The target is an SH3 domain-containing protein from Streptomyces, and the sequence used here may be just one domain of it. The site is a patch of strands and loops that includes the end of the chain, and the binder is a nanobody of 115 residues.

Target sequence: MGAGIATAPTASAASLPKSCIPAYGVPNKATEAVNLRSGPGTKYKSLGILSKGTRFTPSCMTKGASWLYGKVGNGPNKGKNGWVYGAYMKQAV

Starting nanobody: EVQLVESGGGLVQTGDSLRLSCAASGSGVSIMIMAWFRQAPGKQRELVARVSSGGSTEYADFAKVRFTISRDTAKQTVYLQMSSLRPEDTAVYYCAVGRRFFYYWGQGTQVTVSS

In silico complex, binder last:
């Protein structure tokens, strides 16, 4: 739930990264195993792996939505903030 | 592309009811999430309510009691039934749809609630 959520329930837990475009996100889920990364790109360190089906709620994105920044909703990485490759995400609901 | 046509806004008095409509057309609309947002002068745009293609709903706290979101899947039209309107509900109301996030937006419909 990116910018525009009345109470900003997830995005306000961490400041948005610089140059991240605020977005009105819906709950997403991973369609493949995907790295949760420290930055928007494959050159950035992996903070963990989100298995297929892991929930993720984006709050901002790179131009063109190729990388999404948000919070992990379940699994071993629950509560972590980070970047995921957008092509591996789809709406959960 | 997706097109959204909002209607139903207007000037009403405190305590009145009003129903907003938003007809969505375009490729892929049937699987998209539909929502209403609002923006009062000087404030950030905020979610009022959303409804999935499967019918599940979520409401902002201020909307839970007084507003109802619904969706006509045959017409891909989303409605917002607003009851017991208050001056604080005065805002431009926006229809929005999308998949991973609300990418498509209507131009907005003004709701003004006088005391």
């Amino acid at each position: 739930m990116g910018a525009g959520i009345a109470t900003a329930p997830t995005a306000s837990a961490a400041s948005l990264p610089k140059s991240c475009i605020p977005a009105y996100g819906v709950p997403n889920k991973a369609t493949e195993a995907v790295n949760l990364r420290s930055g928007p790109g494959t050159k950035y360190k992996s903070l963990g792996i989100l298995s297929k089906g892991t929930r993720f709620t984006p709050s901002c994105m790179t131009k063109g939505a190729s990388w999404l920044y948000g919070k992990v909703g379940n699994g071993p990485n629950k509560g972590k903030n980070g970047w995921v490759y957008g092509a591996y995400m789809k709406q959960a609901v | 592309e997706v097109q959204l046509v909002e209607s139903g806004g207007g000037l009403v008095q405190t305590g009145d009811s009003l129903r907003l409509s938003c007809a969505a057309s375009g490729s892929g609309v049937s699987i998209m999430i539909m929502a209403w947002f609002r923006q009062a002068p000087g404030k950030q745009r905020e979610l009022v309510a959303r409804v999935s293609s499967g019918g599940s709903t979520e409401y902002a706290d201020f909307a839970k009691v007084r507003f109802t979101i619904s969706r006509d899947t045959a017409k891909q039209t989303v409605y917002l039934q607003m009851s017991s309107l208050r001056p604080e509900d005065t805002a431009v109301y926006y229809c929005a749809v999308g998949r991973r996030f609300f990418y498509y937006w209507g131009q907005g419909t003004q709701v003004t609630v006088s005391s």

Residues are numbered sequentially along each chain, not by an antibody scheme. However plausible they look, all the structures and binding effects below are predictions, not measurements. Each round mutates the parent, meaning the best nanobody so far.

## Round 1: Position 102

Phe102, in the binder's CDR3 loop, lies against target Tyr24 and Val26 and shares a backbone hydrogen bond with Tyr24. What happens when F102L replaces its ring with a branched chain?

The predicted effect is negative, and the variant cannot be placed reliably on the target. Leucine is hydrophobic too, but may lack the broad, flat surface this contact needs.

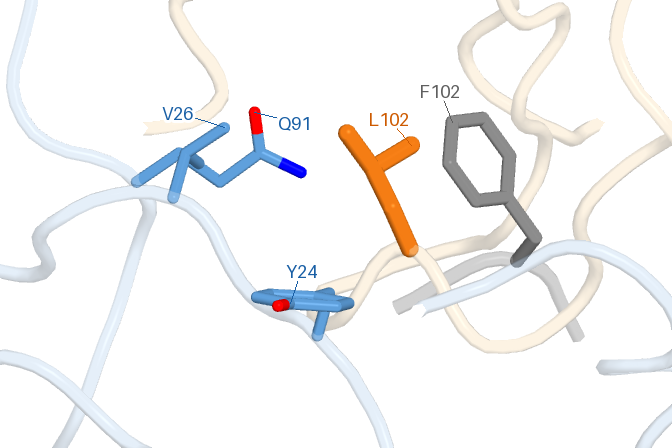
F102L with target Tyr24, Val26 and Gln91, showing the old side chain in gray, the new one in orange and the target's residues in blue. Dashes in these pictures mark polar contacts in a single prediction; the discussion ignores those that don't recur across predictions.

## Round 2: Positions 52 and 99

Binder Ser52, in CDR2, touches target Val93, while Arg99, in CDR3, rests on target Gln91. How does S52Y/R99E fare, adding a ring and reversing a charge?

Computed binding goes down, with no dependable model of the complex. Either mutation could be responsible.

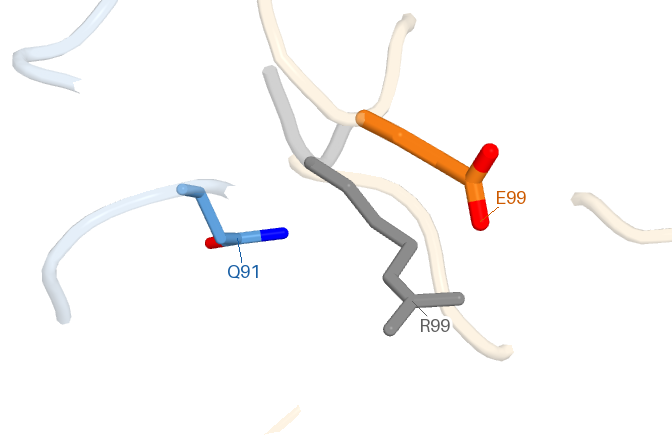
R99E with target Gln91.

## Round 3: Position 99

What does R99E do alone, swapping the arginine beside target Gln91 for a shorter, acidic residue?

It is predicted to weaken binding, again leaving the pose uncertain. The swap is therefore unfavorable even without Tyr52, perhaps because glutamate is repelled by nearby charge or covers less of Gln91.

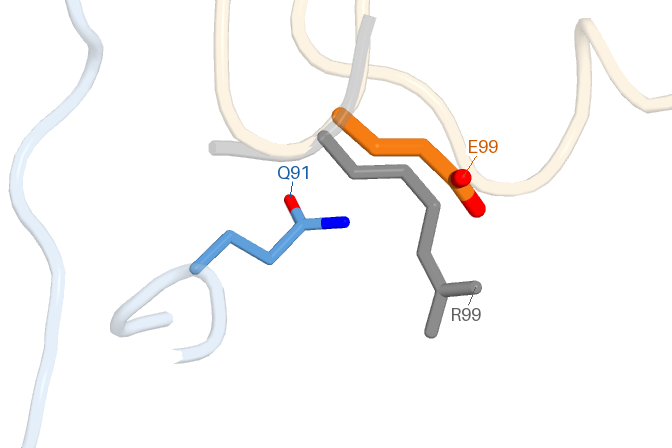
R99E with target Gln91.

## Round 4: Positions 98 and 102

In CDR3, Gly98 only grazes target Gln91, whereas Phe102 leans on target Tyr24 and Val26. Can G98Y/F102V trade bulk between the two positions?

The pair is predicted to destabilize the complex, and no clear pose emerges. Tyrosine may crowd the loop, or valine may leave a gap.

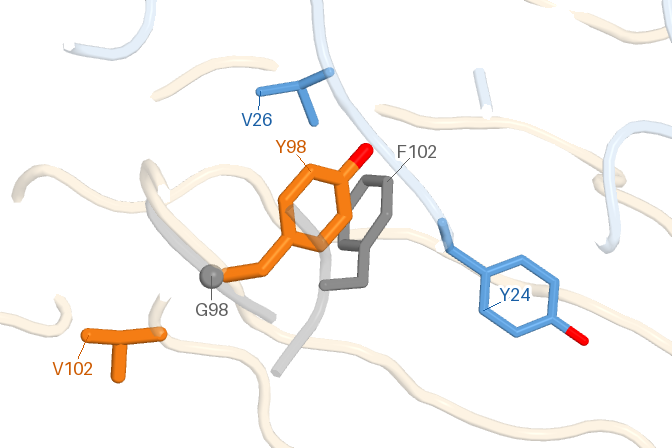
G98Y/F102V with target Tyr24 and Val26.

## Round 5: Position 101

Phe101, in CDR3, contacts target Tyr24, Gly25, Met61 and Leu68. What follows when F101A cuts it back to a methyl group?

The variant is predicted to bind far more tightly and becomes the parent. Ala101 touches only Met61, and the nanobody shifts. Its Arg50, in CDR2, now lies against target Val26 and hydrogen-bonds to Gln91 and the backbone of Ala92. In exchange, binder Ile33 and Arg100 lose contacts with Val26, and Arg99 stops resting on Gln91. Despite its many contacts, the ring probably held the binder away from a better fit.

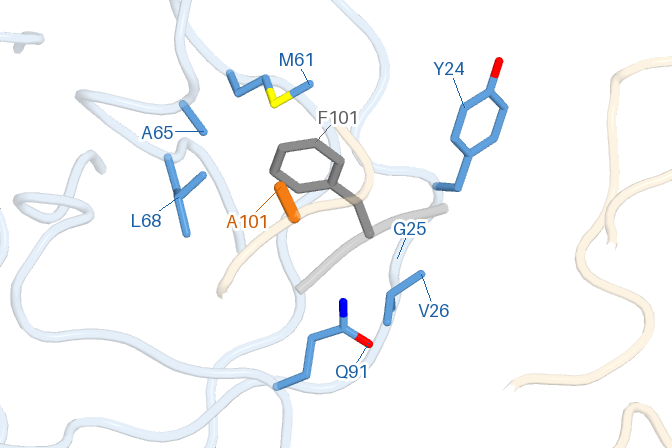
F101A with target residues including Tyr24, Gly25, Met61 and Leu68.

## Round 6: Position 101

Binder Ala101 now touches target Met61. How does the slightly larger side chain of A101V compare?

Here computed binding goes down. The pose moves, Val101 meets target Ala23, Gly25 and Pro58, and binder Arg50 loses its new contacts. Other contacts form, but apparently do not compensate. Even a small branch seems too much for the parent's arrangement.

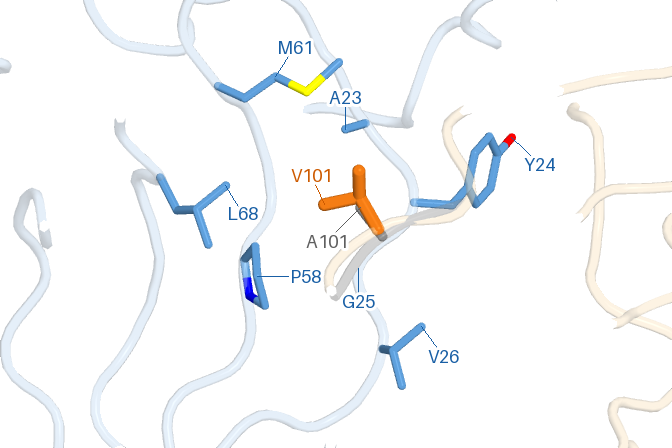
A101V with target residues including Ala23, Gly25, Pro58 and Met61.

## Round 7: Positions 33 and 54

Ile33, in CDR1, sits against target Gln91 and Val93, while Gly54, in CDR2, has no lasting target contact. What comes of I33V/G54S?

The predicted effect is positive, and both mutations are carried forward. Val33 keeps the same partners, and Ser54 still makes no steady contact. One hydrogen bond to Gln91 passes from the backbone of binder Arg99 to that of Gly98. Valine may fit more snugly, or serine may steady CDR2, but neither is tested alone.

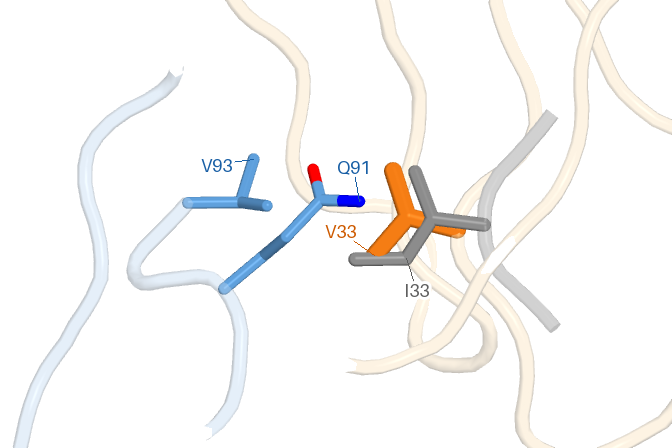
I33V with target Gln91 and Val93.

## Round 8: Position 50

Binder Arg50 lies along target Val26 and Val93 and hydrogen-bonds to Gln91 and the Ala92 backbone. With two valines nearby, how does the hydrophobic R50I fare?

It is predicted to weaken binding sharply, with no trustworthy pose. Isoleucine has neither arginine's reach nor its hydrogen-bond donors, which likely explains the loss.

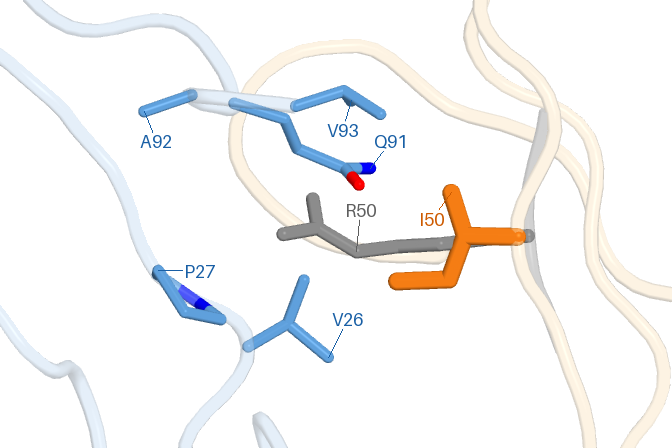
R50I with target residues including Val26, Gln91, Ala92 and Val93.

## Round 9: Positions 50 and 102

R50K/F102G keeps the charge of binder Arg50, which bonds to target Gln91 and Ala92, and removes the Phe102 ring, now against target Val26 and Gln91. Is charge enough?

Computed binding goes down steeply, and the binder's placement is unresolved. Lysine lacks arginine's forked set of donors, but losing the ring might alone account for the result.

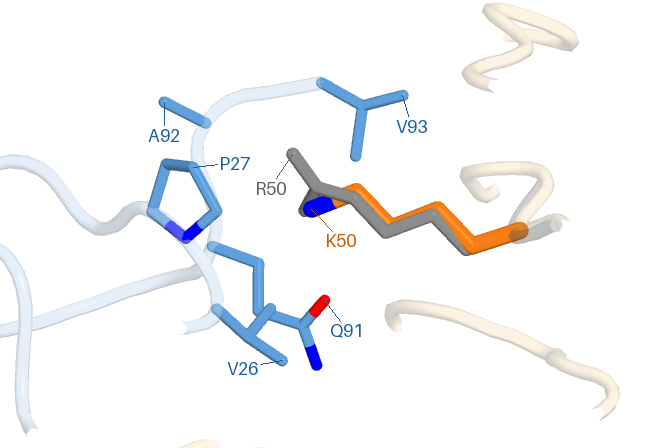
R50K/F102G with target residues including Val26, Gln91 and Ala92.

## Round 10: Positions 100 and 102

Arg100, in CDR3, hydrogen-bonds to the backbone of target Gly64, Ala65 and Gly86, touches Met89, and bonds through its own backbone to Asn28. What does R100N/F102L do, also changing the ring beside target Val26 and Gln91?

This variant is predicted to bind much more weakly. In a shifted pose, Asn100 bonds to Asn28 and the backbone of Gly86 and Met89, but no longer to Gly64 or Ala65. Leu102 moves to target Tyr24, and binder Ala101 leaves target Met61. Both mutations may contribute.

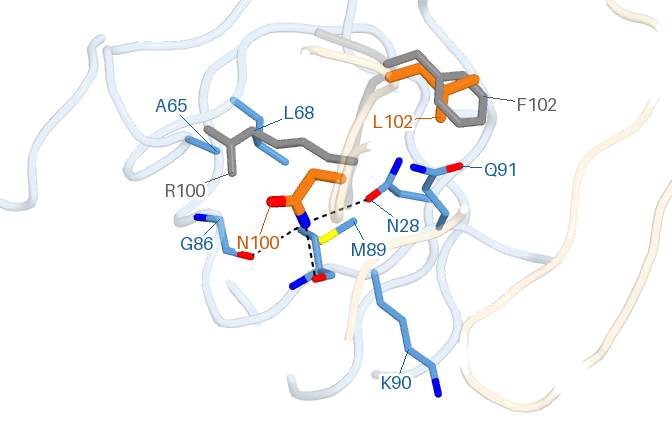
R100N/F102L with target residues including Asn28, Gly86, Met89 and Gln91.

## Round 11: Positions 101 and 102

Binder Ala101 meets target Met61, and Phe102 covers target Val26 and Gln91. How are the hydroxyl and flexible chain of A101S/F102M received?

The predicted effect is strongly negative, and the model settles on no reliable pose. Serine may suit the hydrophobic Met61 poorly, though the missing ring could be sufficient cause.

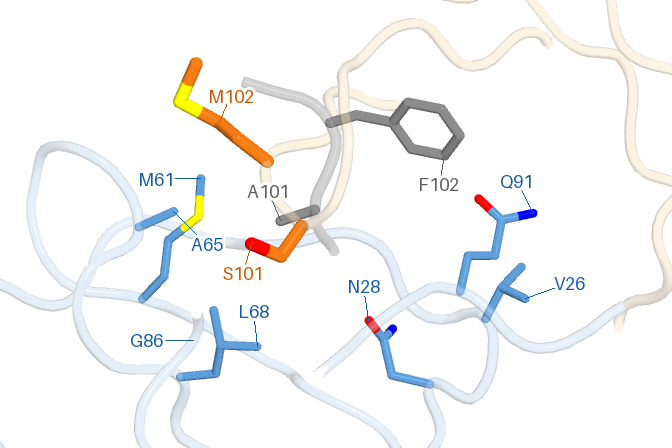
A101S/F102M with target residues including Val26, Met61 and Gln91.

## Round 12: Position 100

Binder Arg100 bonds to the backbone of target Gly64, Ala65 and Gly86. Can the aromatic side chain of R100Y stand in?

The mutation is predicted to destabilize the complex. Tyr100 keeps the bond to target Asn28 and nestles among Ala65, Leu68, Gly86, Ala87 and Met89, but those three backbone bonds disappear, as does one between binder Arg99 and target Gln91. This pocket seems to value hydrogen-bond donors above added packing.

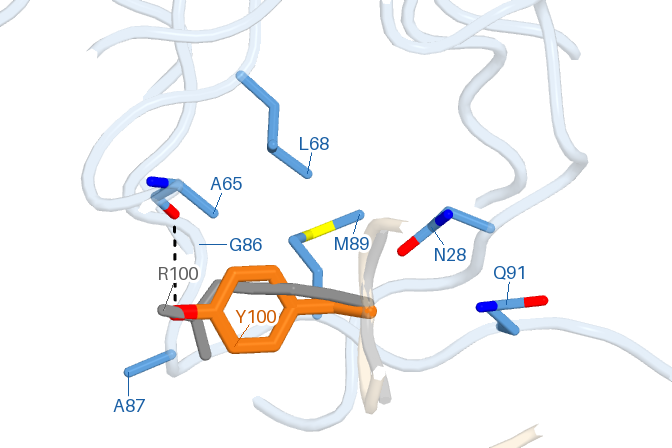
R100Y with target residues including Asn28, Ala65, Leu68, Gly86 and Met89.

## Round 13: Positions 99 and 101

Binder Arg99 pairs backbone to backbone with target Gln91, and Ala101 touches target Met61. What if R99F/A101W makes both aromatic?

The variant is predicted to bind far more weakly, and its pose is in doubt. Tryptophan probably crowds position 101, as phenylalanine and valine seem to, although Phe99 may share the blame.

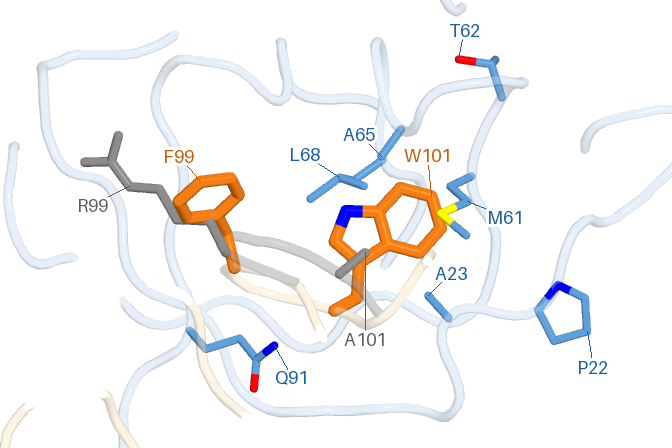
R99F/A101W with target residues including Met61, Leu68 and Gln91.

## Round 14: Positions 99 and 102

R99G/F102V shrinks binder Arg99, whose backbone bonds to target Gln91, and Phe102, which contacts target Val26 and Gln91. How does the trimmed loop perform?

Computed binding goes down a long way, with no convincing pose. Glycine could keep the backbone bond but may loosen the loop, while valine offers less surface than the ring.

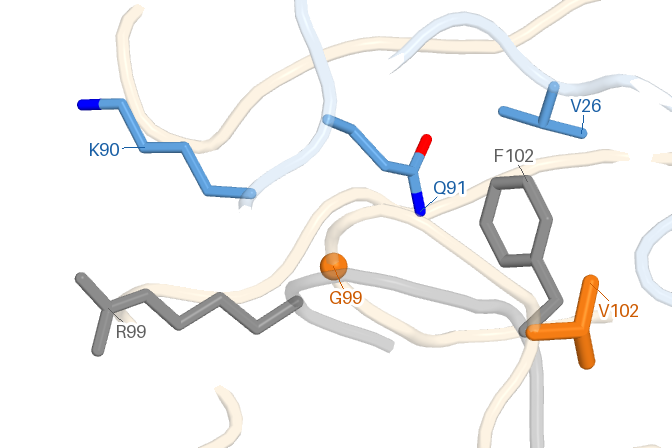
R99G/F102V with target Val26, Lys90 and Gln91.

## Round 15: Position 56

Ser56, in CDR2, touches target Val93. Does removing its hydroxyl with S56A matter?

Predicted binding is essentially unchanged, so the parent stays. Ala56 makes the same contact, suggesting that the hydroxyl contributes little.

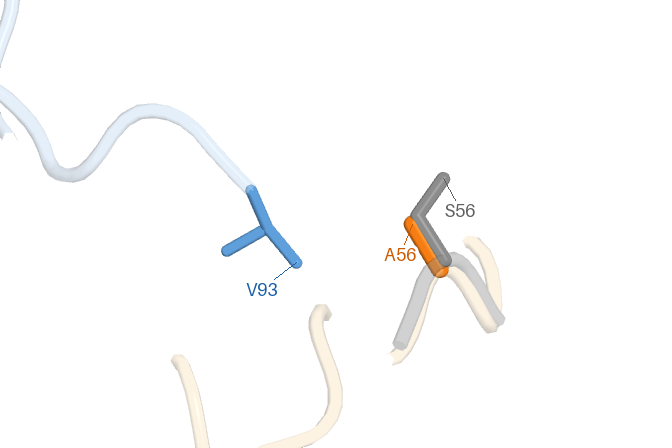
S56A with target Val93.

## Round 16: Positions 33 and 103

Binder Val33 rests on target Gln91 and Val93, and Tyr103, in CDR3, just brushes target Met61 and Ala65. What results from V33I/Y103F, which restores a methyl group and removes a hydroxyl?

The pair is predicted to weaken binding greatly, leaving no dependable pose. The parent's contacts do not explain so large a loss, and the two effects cannot be separated.

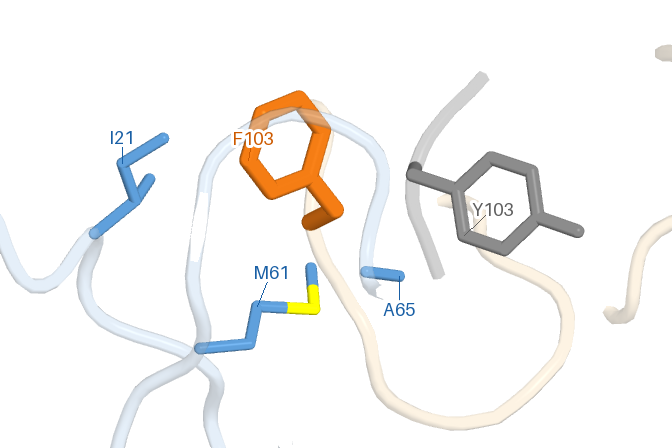
Y103F with target Ile21, Met61 and Ala65.

## Round 17: Position 102

Binder Phe102 lies against target Val26 and Gln91. Can methionine take its place when F102M comes alone?

The predicted effect is negative and large. The pose shifts and Met102 ends up at target Gly64, while binder Arg100 loses its bond to that residue and Ala101 leaves target Met61. The rigid ring probably holds CDR3 in position.

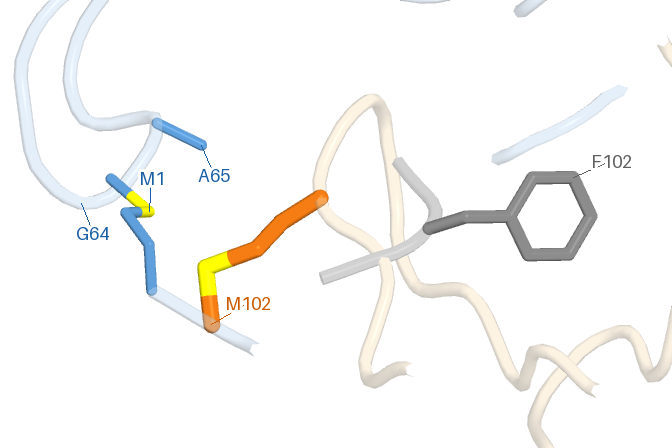
F102M with target Met1, Gly64 and Ala65.

## What the target favors

The best design overall is I33V/G54S/F101A. It is predicted to bind far more tightly than the starting nanobody, and its interface is modelled with confidence.

Final nanobody: EVQLVESGGGLVQTGDSLRLSCAASGSGVSIMVMAWFRQAPGKQRELVARVSSSGSTEYADFAKVRFTISRDTAKQTVYLQMSSLRPEDTAVYYCAVGRRAFYYWGQGTQVTVSS

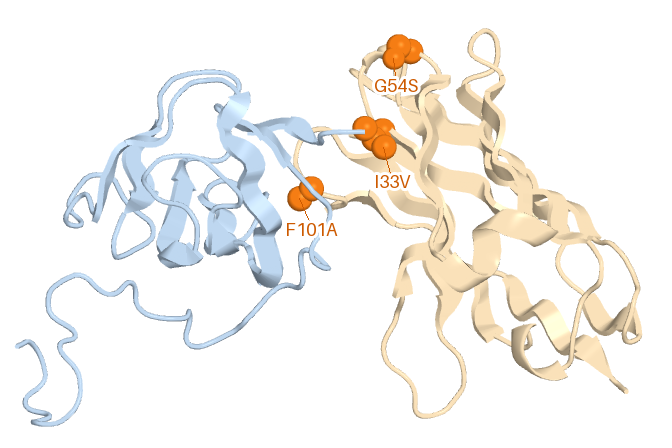
The final complex, with the target in pale blue, the binder in pale orange and the side chains that differ from the start as orange spheres.

The predictions favor two binder arginines that donate hydrogen bonds: Arg50 to target Gln91 and Ala92, and Arg100 to the backbone of target Gly64, Ala65 and Gly86. Next to Arg100, they favor a tiny Ala101 against target Met61, then an aromatic Phe102 against Val26 and Gln91.

Around this core, the backbones of binder Gly98 and Arg99 bond to Gln91, and Val33, Ser52 and Ser56 surround target Val93, with alanine tolerated at 56. Framework residues Phe37, Arg45 and Trp105 contact target Tyr24, though none is varied here.

The computed results argue against bulk at binder position 101, nonaromatic residues at 102, glutamate at 99, and trading the hydrogen bonds at 50 or 100 for hydrophobic contact.